# Mutating an antibody against a bacterial DUF6883 protein

The target is a bacterial DUF6883 domain-containing protein: MLLENANKAIIDIRKLRDYCLSKSHPRGKHKANVFEKVINLEAKDANKLKVLLYKAVNNSDAKFLTKDNFGSRYQIDFQIENNNKIATIRSLWIVRNEDGIPRLITCYVL

The starting antibody Fv, with its heavy chain (HC) and light chain (LC) each numbered sequentially: VH: EVQLVQSGAEVKKPGASVKVSCKASGYTFTSYQLYWVRQAPGQGLEWIGEIIIQHDIRNFNEKFKSRATLTVDTSTSTAYLELSSLRSEDTAVYYCARARKGYYWGQGTLVTVSS VL: DIQMTQSPSSLSASVGDRVTITCKASQNIHNYLAWFQQKPGKAPKGLIRSVSTLLSGVPSRFSGSGSGTDFTLTISSLQPEDFATYYCQQHNLLTTTFGQGTKVEIK

Backbone model:
């Protein structure tokens, strides 16, 4: 299913630049190493990854995972190509109960 | 009612530029991306590019990247395609479109490039 | 760049016929596939998104199937209003590509 309100989705660039793509973050560095190794995405490419995530959440059917007091969680997997390399990225989203707006939790290379 | 209303037909000479407008109504203009497609006479559909209005982000078909400009005026809910350095093969009907939860197309704008 | 190849490029059919149009992508496009109908002098009209999801107001005689690289549009019983050109579209996250079109003509 396409997520309601995906056109209003919130992607905090700091989650991308300072965590998912940050080779200096204590817990995020492993994701960052895989992004760089597999498809050459680094912290300087955070805006590119943000654009891809906005397109993914708007154009891809989401898989429901779980629901709790904060909202409903969904998974969107999507394929990208960068510098002649291809990878599948898993993105995790929460649709909060209070406003129904999807928010990016995290993403990583599969 | 979602509507996309485009500017009228244009005749241009090779080397000139054209600017096609697309006025949106019936929805929140800044909340949806728009894309542009053209169709040469007797030919299929060709994607030109897209604009993600809320974030001011543009993506282009590589073929048009150096010649196409996508802009918006949010105060009038109007998107614009400008194509420069026109050639005879740019003669086509140009469409704006909105995707997501349905497909809405403008009526098309014929641009004729002839010497 | 992703190439989309439709087959056939044209076909002739009669009212009541079952019509099948295929679309092949040059690489895996997952489920990022849509189908459009276009009549002469008109803007395209959306039929199907995400391979098989029928859009609002589209008759149930239209259906879509396939995955990965191979996709099919089926019209179960052709009606007079279905004589048109049909396009598949991939809309992956970087680009959008249309097939070259399939013209469905009256026999």
């Amino acid at each position: 299913m396409l997520l309601e309100n995906a056109n209003k989705a919130i992607i905090d660039i700091r989650k991308l630049r300072d965590y998912c793509l940050s080779k200096s973050h204590p817990r995020g560095k492993h994701k960052a190493n895989v992004f760089e190794k597999v498809i050459n995405l680094e912290a300087k490419d955070a805006n590119k990854l943000k654009v891809l995530l906005y397109k993914a959440v708007n154009n891809s059917d989401a898989k429901f995972l779980t629901k709790d007091n904060f909202g409903s969680r969904y998974q969107i997997d999507f394929q990208i190509e960068n510098n002649n390399k291809i990878a599948t990225i898993r993105s995790l989203w929460i649709v909060r109960n209070e406003d129904g707006i999807p928010r990016l939790i995290t993403c990583y290379v599969l | 009612e979602v509507q996309l209303v485009q500017s009228g037909a244009e005749v241009k000479k090779p080397g000139a530029s054209v600017k096609v407008s697309c006025k949106a109504s019936g929805y929140t203009f800044t909340s949806y991306q728009l894309y542009w497609v053209r169709q040469a006479p007797g030919q299929g559909l060709e994607w030109i590019g897209e604009i993600i209005i809320q974030h001011d982000i543009r993506n282009f078909n590589e073929k048009f990247k150096s010649r196409a400009t996508l802009t918006v005026d949010t105060s009038t809910s109007t998107a614009y395609l400008e194509l420069s350095s026109l050639r005879s093969e740019d003669t086509a009907v140009y469409y704006c479109a909105r995707a997501r939860k349905g497909y809405y197309w403008g009526q098309g704008t014929l641009v004729t490039v002839s010497s | 760049d992703i190439q989309m190849t439709q087959s056939p490029s044209s076909l002739s059919a009669s009212v009541g016929d079952r019509v099948t149009i295929t679309c092949k992508a040059s690489q895996n496009i997952h489920n990022y596939l849509a189908w459009f109908q276009q009549k002469p002098g008109k803007a395209p009209k959306g039929l199907i998104r995400s391979v098989s999801t029928l859009l609002s107001g589209v008759p149930s005689r239209f259906s879509g199937s396939g995955s990965g690289t191979d996709f099919t549009l089926t019209i179960s019983s052709l009606q007079p209003e279905d004589f048109a050109t049909y396009y598949c579209q991939q809309h992956n996250l970087l680009t959008t590509t249309f097939g070259q079109g399939t013209k469905v003509e009256i026999k």

All structures and binding changes here are a model's predictions, not experimental observations.

## 1. LC R49->Y

The first mutant, LC R49->Y, is computed to be unfavorable. In the starting design, this framework arginine lies against target L2 and forms a salt bridge with target D61. Tyrosine offers bulk but no positive charge, and the model cannot place the mutant reliably. Losing the charge pair is a plausible cause.

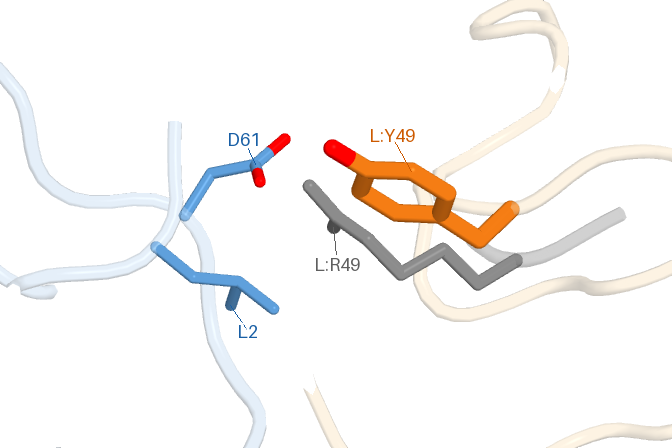
LC R49->Y beside target L2 and D61, with the old side chain in gray, the new one in orange and target residues in blue. Each close-up shows one of several predicted models, with close polar atoms joined by dashes; the text goes by what most predictions agree on, which may be fewer bonds.

## 2. HC K101->R

HC K101->R, in CDR-H3, is also computed to be unfavorable. The lysine makes a salt bridge with target E4. Arginine keeps the charge, though on a broader, flatter group, yet the binding mode becomes uncertain, leaving no dependable contacts to explain the result. We stay with the starting design.

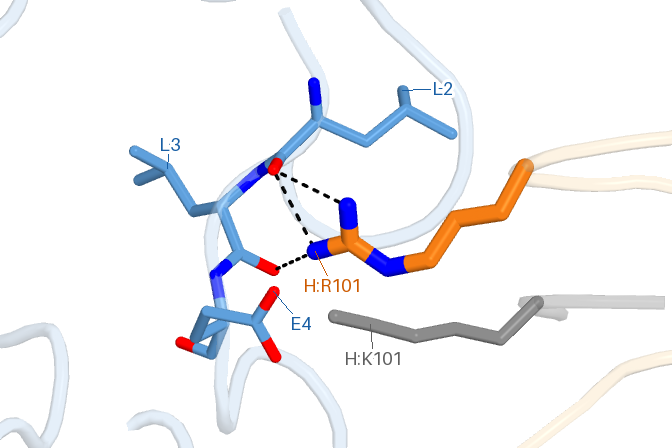
HC K101->R with target L2, L3 and E4.

## 3. LC H30->L

In CDR-L1, LC H30->L is computed to be strongly favorable. Histidine touches target Q79 and hydrogen-bonds to it, whereas leucine settles against the neighboring F78. An aliphatic side chain suits that aromatic ring, and the nonpolar contact may be worth more than an exposed hydrogen bond.

The other chain gains too: HC Q33 hydrogen-bonds to target N59, HC Q54 meets target N7, and HC H55 bonds to the N7 backbone. This mutant becomes the working design.

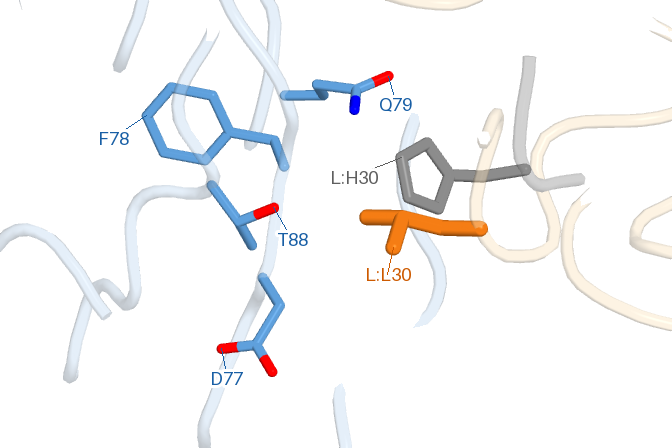
LC H30->L with target D77, F78, Q79 and T88.

## 4. LC H91->K

LC H91->K, in CDR-L3, is computed to be highly unfavorable. Both side chains only graze target N59, so the direct contact explains little. Elsewhere, HC S31 reaches target N7, but HC Q54 and H55 lose their contacts there, and LC N92 loses a hydrogen bond to target Q79. The histidine may support the surrounding loops in a way that flexible, charged lysine cannot.

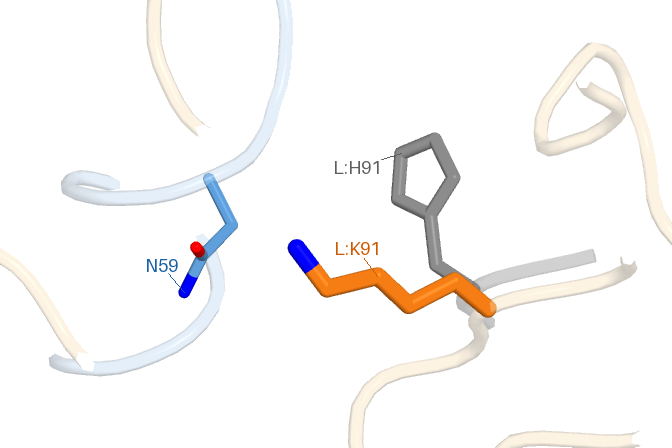
LC H91->K near target N59.

## 5. LC L30->N and LC L94->V

Together, LC L30->N and LC L94->V are computed to be very unfavorable. In the working design, LC L30 rests on target F78, and LC L94, in CDR-L3, lies along target I80 and E81. Making one polar and shortening the other could weaken both contacts, but the model finds no trustworthy arrangement and we cannot apportion the blame.

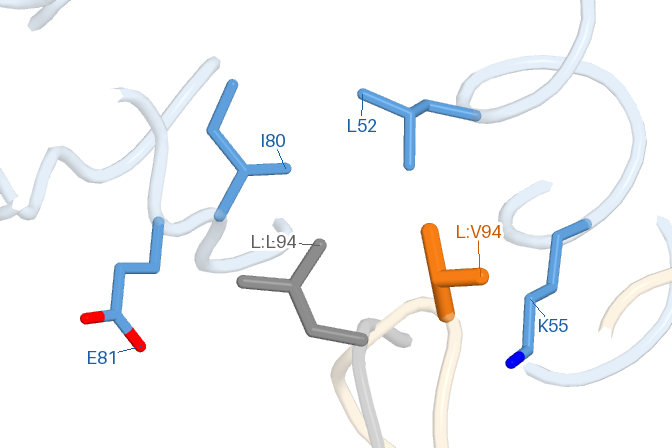
LC L94->V, one mutation of the pair, with target L52, K55, I80 and E81.

## 6. HC K101->F and LC N92->G

The combination of HC K101->F and LC N92->G is computed to be roughly neutral. Phenylalanine gives up the salt bridge to target E4 and contacts target L2, which HC R100 stops touching. Glycine drops the asparagine's hydrogen bond to target Q79 and hardly reaches that residue, while LC L94 gains a backbone hydrogen bond to target K55.

Gains may offset losses here, so the E4 salt bridge appears replaceable in this context. Neither mutation is kept.

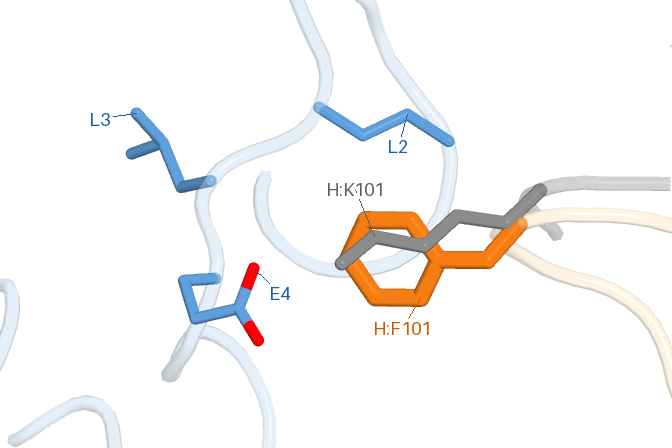
HC K101->F with target L2, L3 and E4.

## 7. LC L30->E and LC L94->V

Pairing LC L30->E with LC L94->V is computed to be strongly unfavorable, again without a reliable complex. Glutamate is a poor chemical match for target F78 and would bring negative charge close to target D77. However, this mutant shares its valine with mutant 5, so shorter reach toward target I80 and E81 could account for both results.

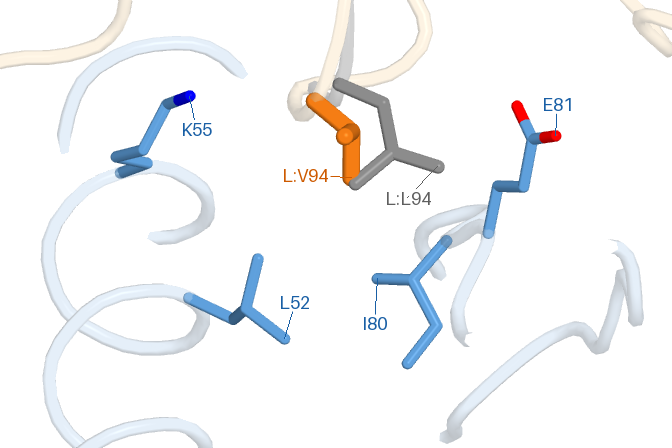
LC L94->V with target L52, K55, I80 and E81.

## 8. HC Q33->A

Trimming CDR-H1 with HC Q33->A is computed to be unfavorable. Alanine cannot make the glutamine's hydrogen bond to target N59 and has no lasting contact of its own. Although HC S31 picks up target N7, HC Q54 and H55 let go of it, and HC I57 leaves target Y54. The glutamine's bond may help seat the heavy chain.

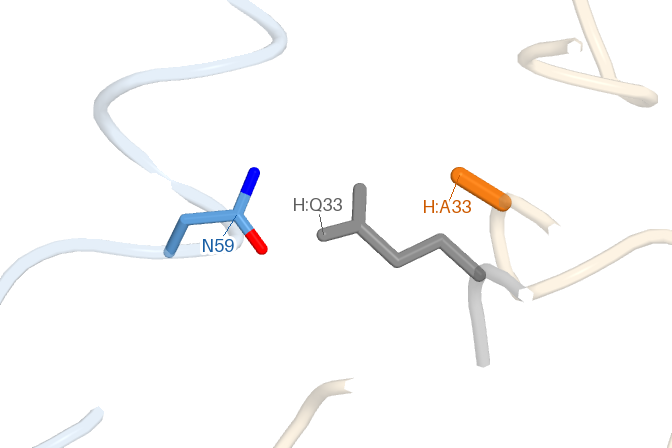
HC Q33->A near target N59.

## 9. HC S31->Y

HC S31->Y, also in CDR-H1, is computed to make little difference. Serine only brushes target N7, while the larger tyrosine lies against it. Meanwhile, HC H55 loses its hydrogen bond to the N7 backbone, perhaps canceling the gain. The working design keeps its serine.

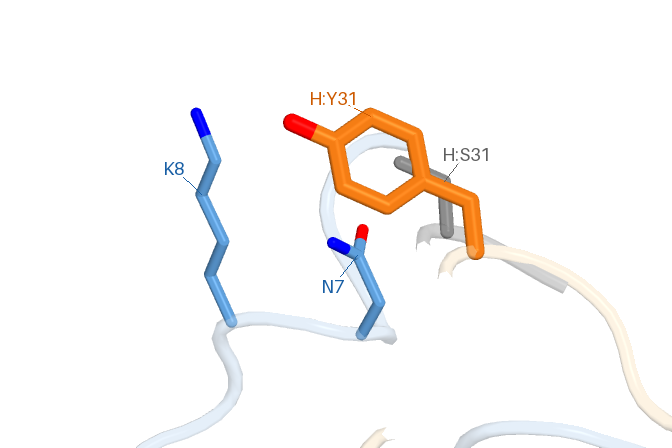
HC S31->Y with target N7 and K8.

## 10. LC L93->F and LC L94->S

Changing adjacent CDR-L3 residues, LC L93->F and LC L94->S, is computed to be about neutral. LC L93 nestles among target K55, A56 and F78, with a backbone hydrogen bond to K55. Phenylalanine keeps that bond but moves its side chain to target Q79, I80, E81 and I86.

Serine gives up I80 and E81 and bonds to K55 through its backbone, and HC S31 gains contact with target N7. The ring seems to cover the surface that LC L94 vacates, and the pair is not carried forward.

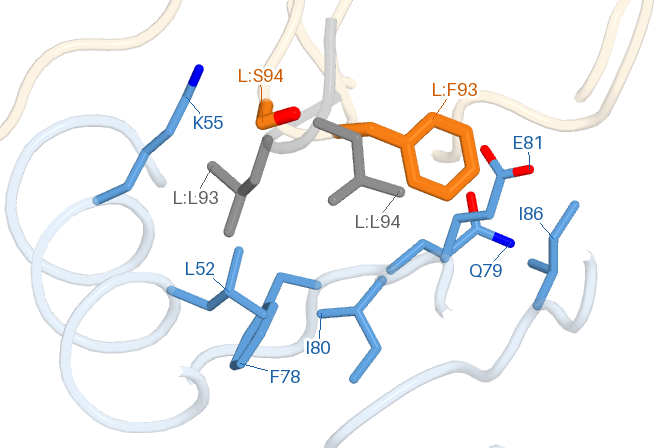
LC L93->F and LC L94->S with target L52, K55, F78, Q79, I80, E81 and I86.

## 11. HC K101->R and LC L30->G

HC K101->R combined with LC L30->G is computed to be unfavorable. This time arginine retains the salt bridge to target E4, touches target L2, and hydrogen-bonds to the backbones of L2 and L3. Glycine trades the contact with target F78 for a backbone hydrogen bond to Q79.

HC Q54 and H55 also release target N7, and LC Y32 loses its bond to the target D77 backbone. Removing the leucine may be costly, but arginine is unfavorable alone in mutant 2, so either could contribute.

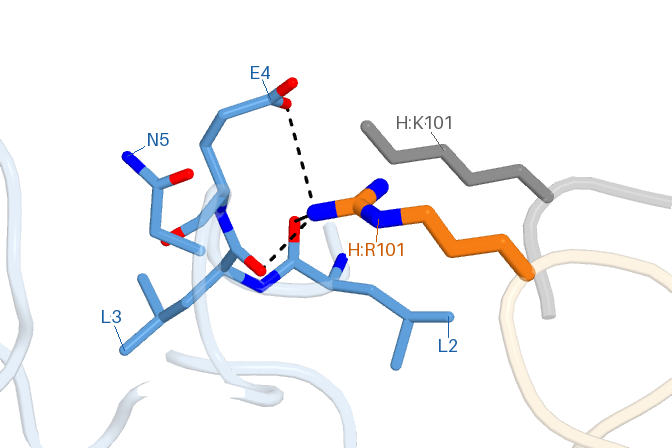
HC K101->R with target L2, L3, E4 and N5.

## 12. LC R49->L

LC R49->L is computed to be severely unfavorable, with no well-defined binding mode. Leucine could in principle suit target L2, but it cannot form a salt bridge with D61. Together with the tyrosine in mutant 1, this suggests that the site needs arginine's charge and reach, beyond simple nonpolar contact.

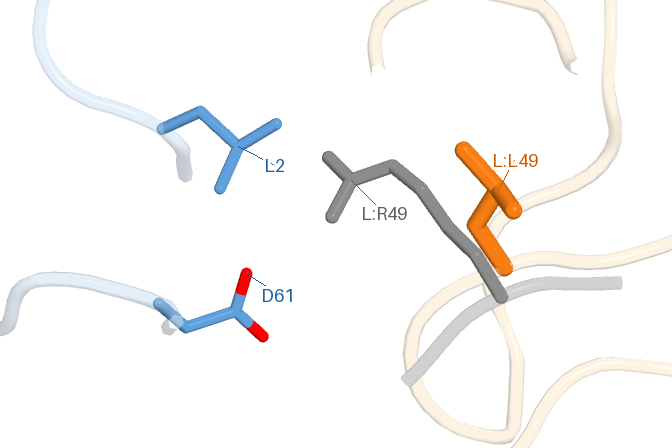
LC R49->L beside target L2 and D61.

## 13. LC L93->I

For LC L93->I, the change is computed to be negligible. Isoleucine still contacts target K55, A56 and F78 and adds L52. However, its backbone no longer bonds to K55, and LC N92 loses its hydrogen bond to target Q79. Extra nonpolar contact may balance the lost bonds, and leucine stays for now.

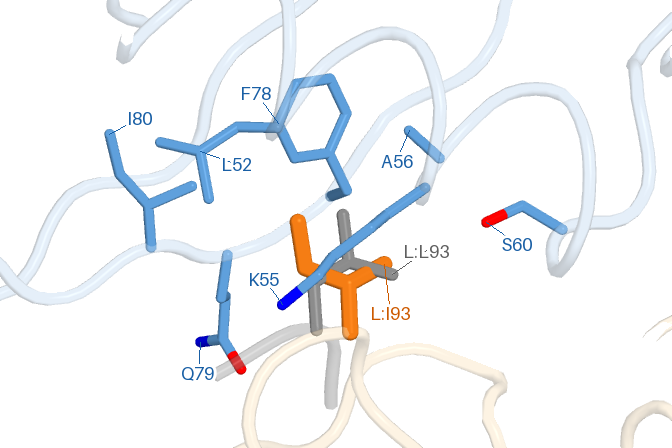
LC L93->I with target L52, K55, A56, S60, F78, Q79 and I80.

## 14. LC L94->Q

LC L94->Q is computed to be favorable. Glutamine preserves the leucine's contacts with target I80 and E81, extends to L52, and hydrogen-bonds to the E81 backbone. Its methylenes can lie along nonpolar surface while its amide finds a polar partner, which apparently outweighs the lost bond between LC N92 and target Q79. It joins LC L30 in the working design.

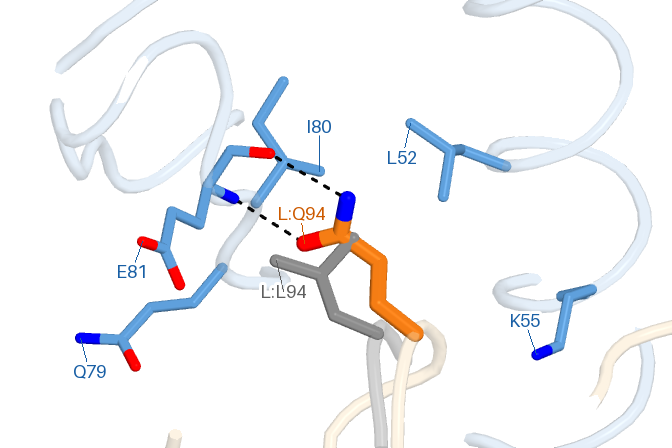
LC L94->Q with target L52, K55, Q79, I80 and E81.

## 15. HC I52->M and LC L30->Y

The double mutant HC I52->M and LC L30->Y is computed to be unfavorable. In CDR-H2, methionine broadens the isoleucine's contact with target K55 to include Y54 and N58. Tyrosine, though, sits against target Q79 instead of F78.

LC Y32 loses both its contact with F78 and its bond to the target D77 backbone, and the LC N28 backbone disengages from Q79. These losses cluster in CDR-L1, hinting that the ring fits poorly, although neither mutation is tested alone.

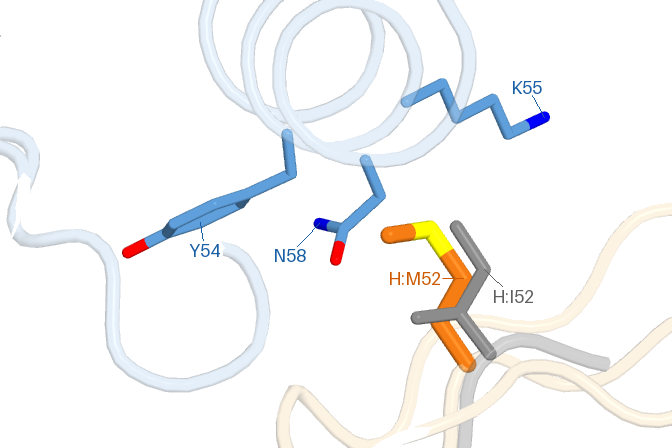
HC I52->M with target Y54, K55 and N58.

## 16. HC I52->L and LC L93->P

HC I52->L together with LC L93->P is computed to be favorable. The new leucine keeps target K55 and adds Y54. Proline maintains the contacts with target K55, A56 and F78, including the backbone hydrogen bond to K55, and its ring may steady the loop.

Around them, HC N59 meets target K55, LC L30 reaches target D77, and LC N92 bonds to the target Q79 backbone. We cannot divide the credit, and both mutations enter the working design.

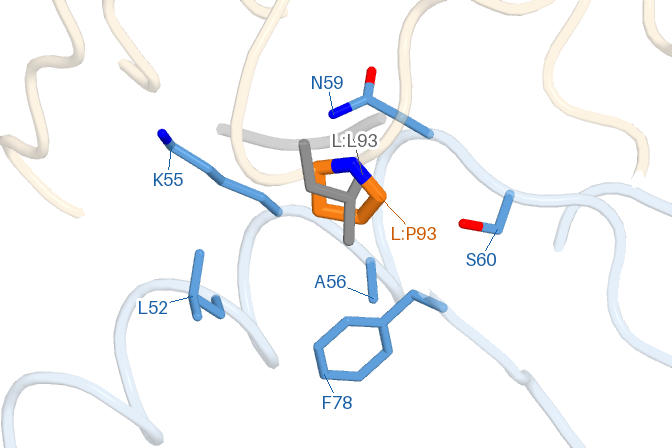
LC L93->P with target L52, K55, A56, N59, S60 and F78.

## 17. HC Q54->E and LC N92->T

With HC Q54->E and LC N92->T, the result is computed to be essentially neutral. Glutamate, similar in shape to glutamine, still lies against target N7. Threonine loses the asparagine's contact and hydrogen bond with target Q79. As in mutant 6, the LC N92 interaction seems dispensable, though a partner mutation could mask its value. Neither change is adopted.

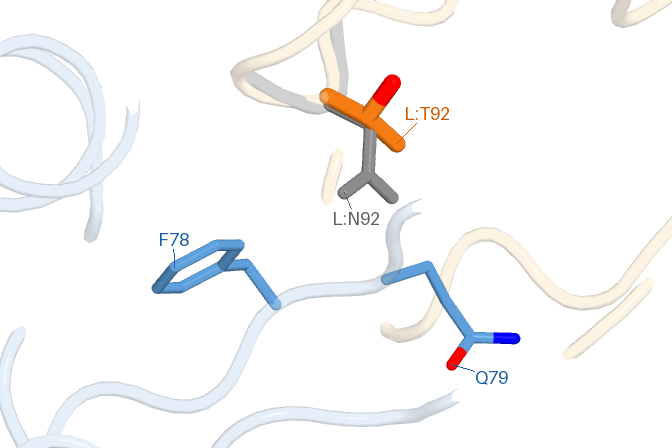
LC N92->T near target F78 and Q79.

## 18. LC P93->H

LC P93->H is computed to be unfavorable. Histidine only skims target K55, giving up proline's backbone hydrogen bond and its fit against A56 and F78. HC N59 also loses contact with K55. Since leucine, isoleucine and proline all occupy this patch, a polar ring seems a poor match for it.

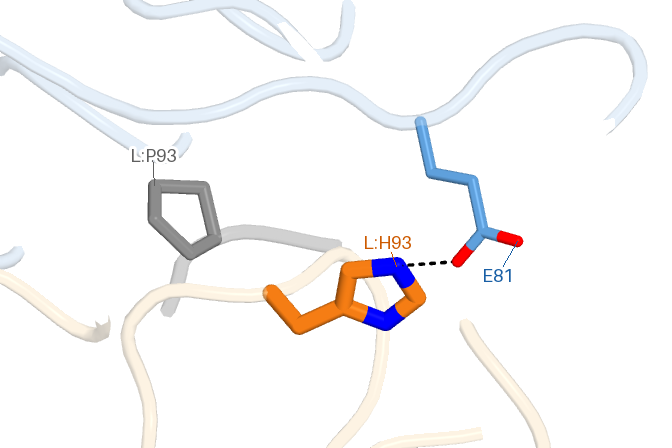
LC P93->H with target E81, showing the previous binder superimposed on the new pose.

## What this target wants

The best design overall is mutant 16, which carries HC I52->L, LC H30->L, LC L93->P and LC L94->Q: VH: EVQLVQSGAEVKKPGASVKVSCKASGYTFTSYQLYWVRQAPGQGLEWIGEILIQHDIRNFNEKFKSRATLTVDTSTSTAYLELSSLRSEDTAVYYCARARKGYYWGQGTLVTVSS VL: DIQMTQSPSSLSASVGDRVTITCKASQNILNYLAWFQQKPGKAPKGLIRSVSTLLSGVPSRFSGSGSGTDFTLTISSLQPEDFATYYCQQHNPQTTTFGQGTKVEIK

It is computed to be much more favorable than the start, and its interface is predicted with confidence.

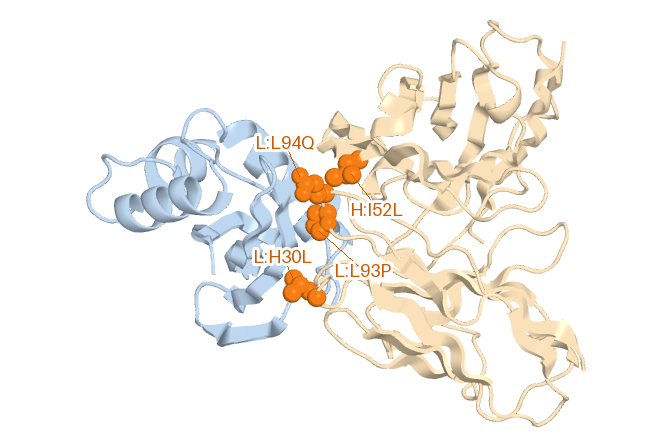
The final complex, with the target in pale blue, the binder in pale orange and the mutated side chains as orange spheres.

The predictions favor compact nonpolar side chains around target F78: leucine at LC 30, and proline or an aliphatic residue at LC 93, which also covers K55 and A56. At LC 94 they favor glutamine, long enough to span target L52 and I80 and able to bond to the E81 backbone. Leucine at HC 52 suits target Y54 and K55, though its benefit appears only alongside LC P93.

Among polar contacts, the predictions favor keeping LC R49 for target D61 and HC Q33 for target N59. The final model also pairs HC E50 with target K55 and HC K101 with target E4, although the former is untested and the latter may be replaceable. HC 31, HC 54 and LC 92 look more tolerant.

They argue against uncharged replacements for LC R49, lysine at LC 91, histidine at LC 93, alanine at HC 33 and arginine at HC 101. Polar, tiny or aromatic replacements for LC L30, and valine at LC 94, also look risky, with the caveat that this evidence comes from double mutants.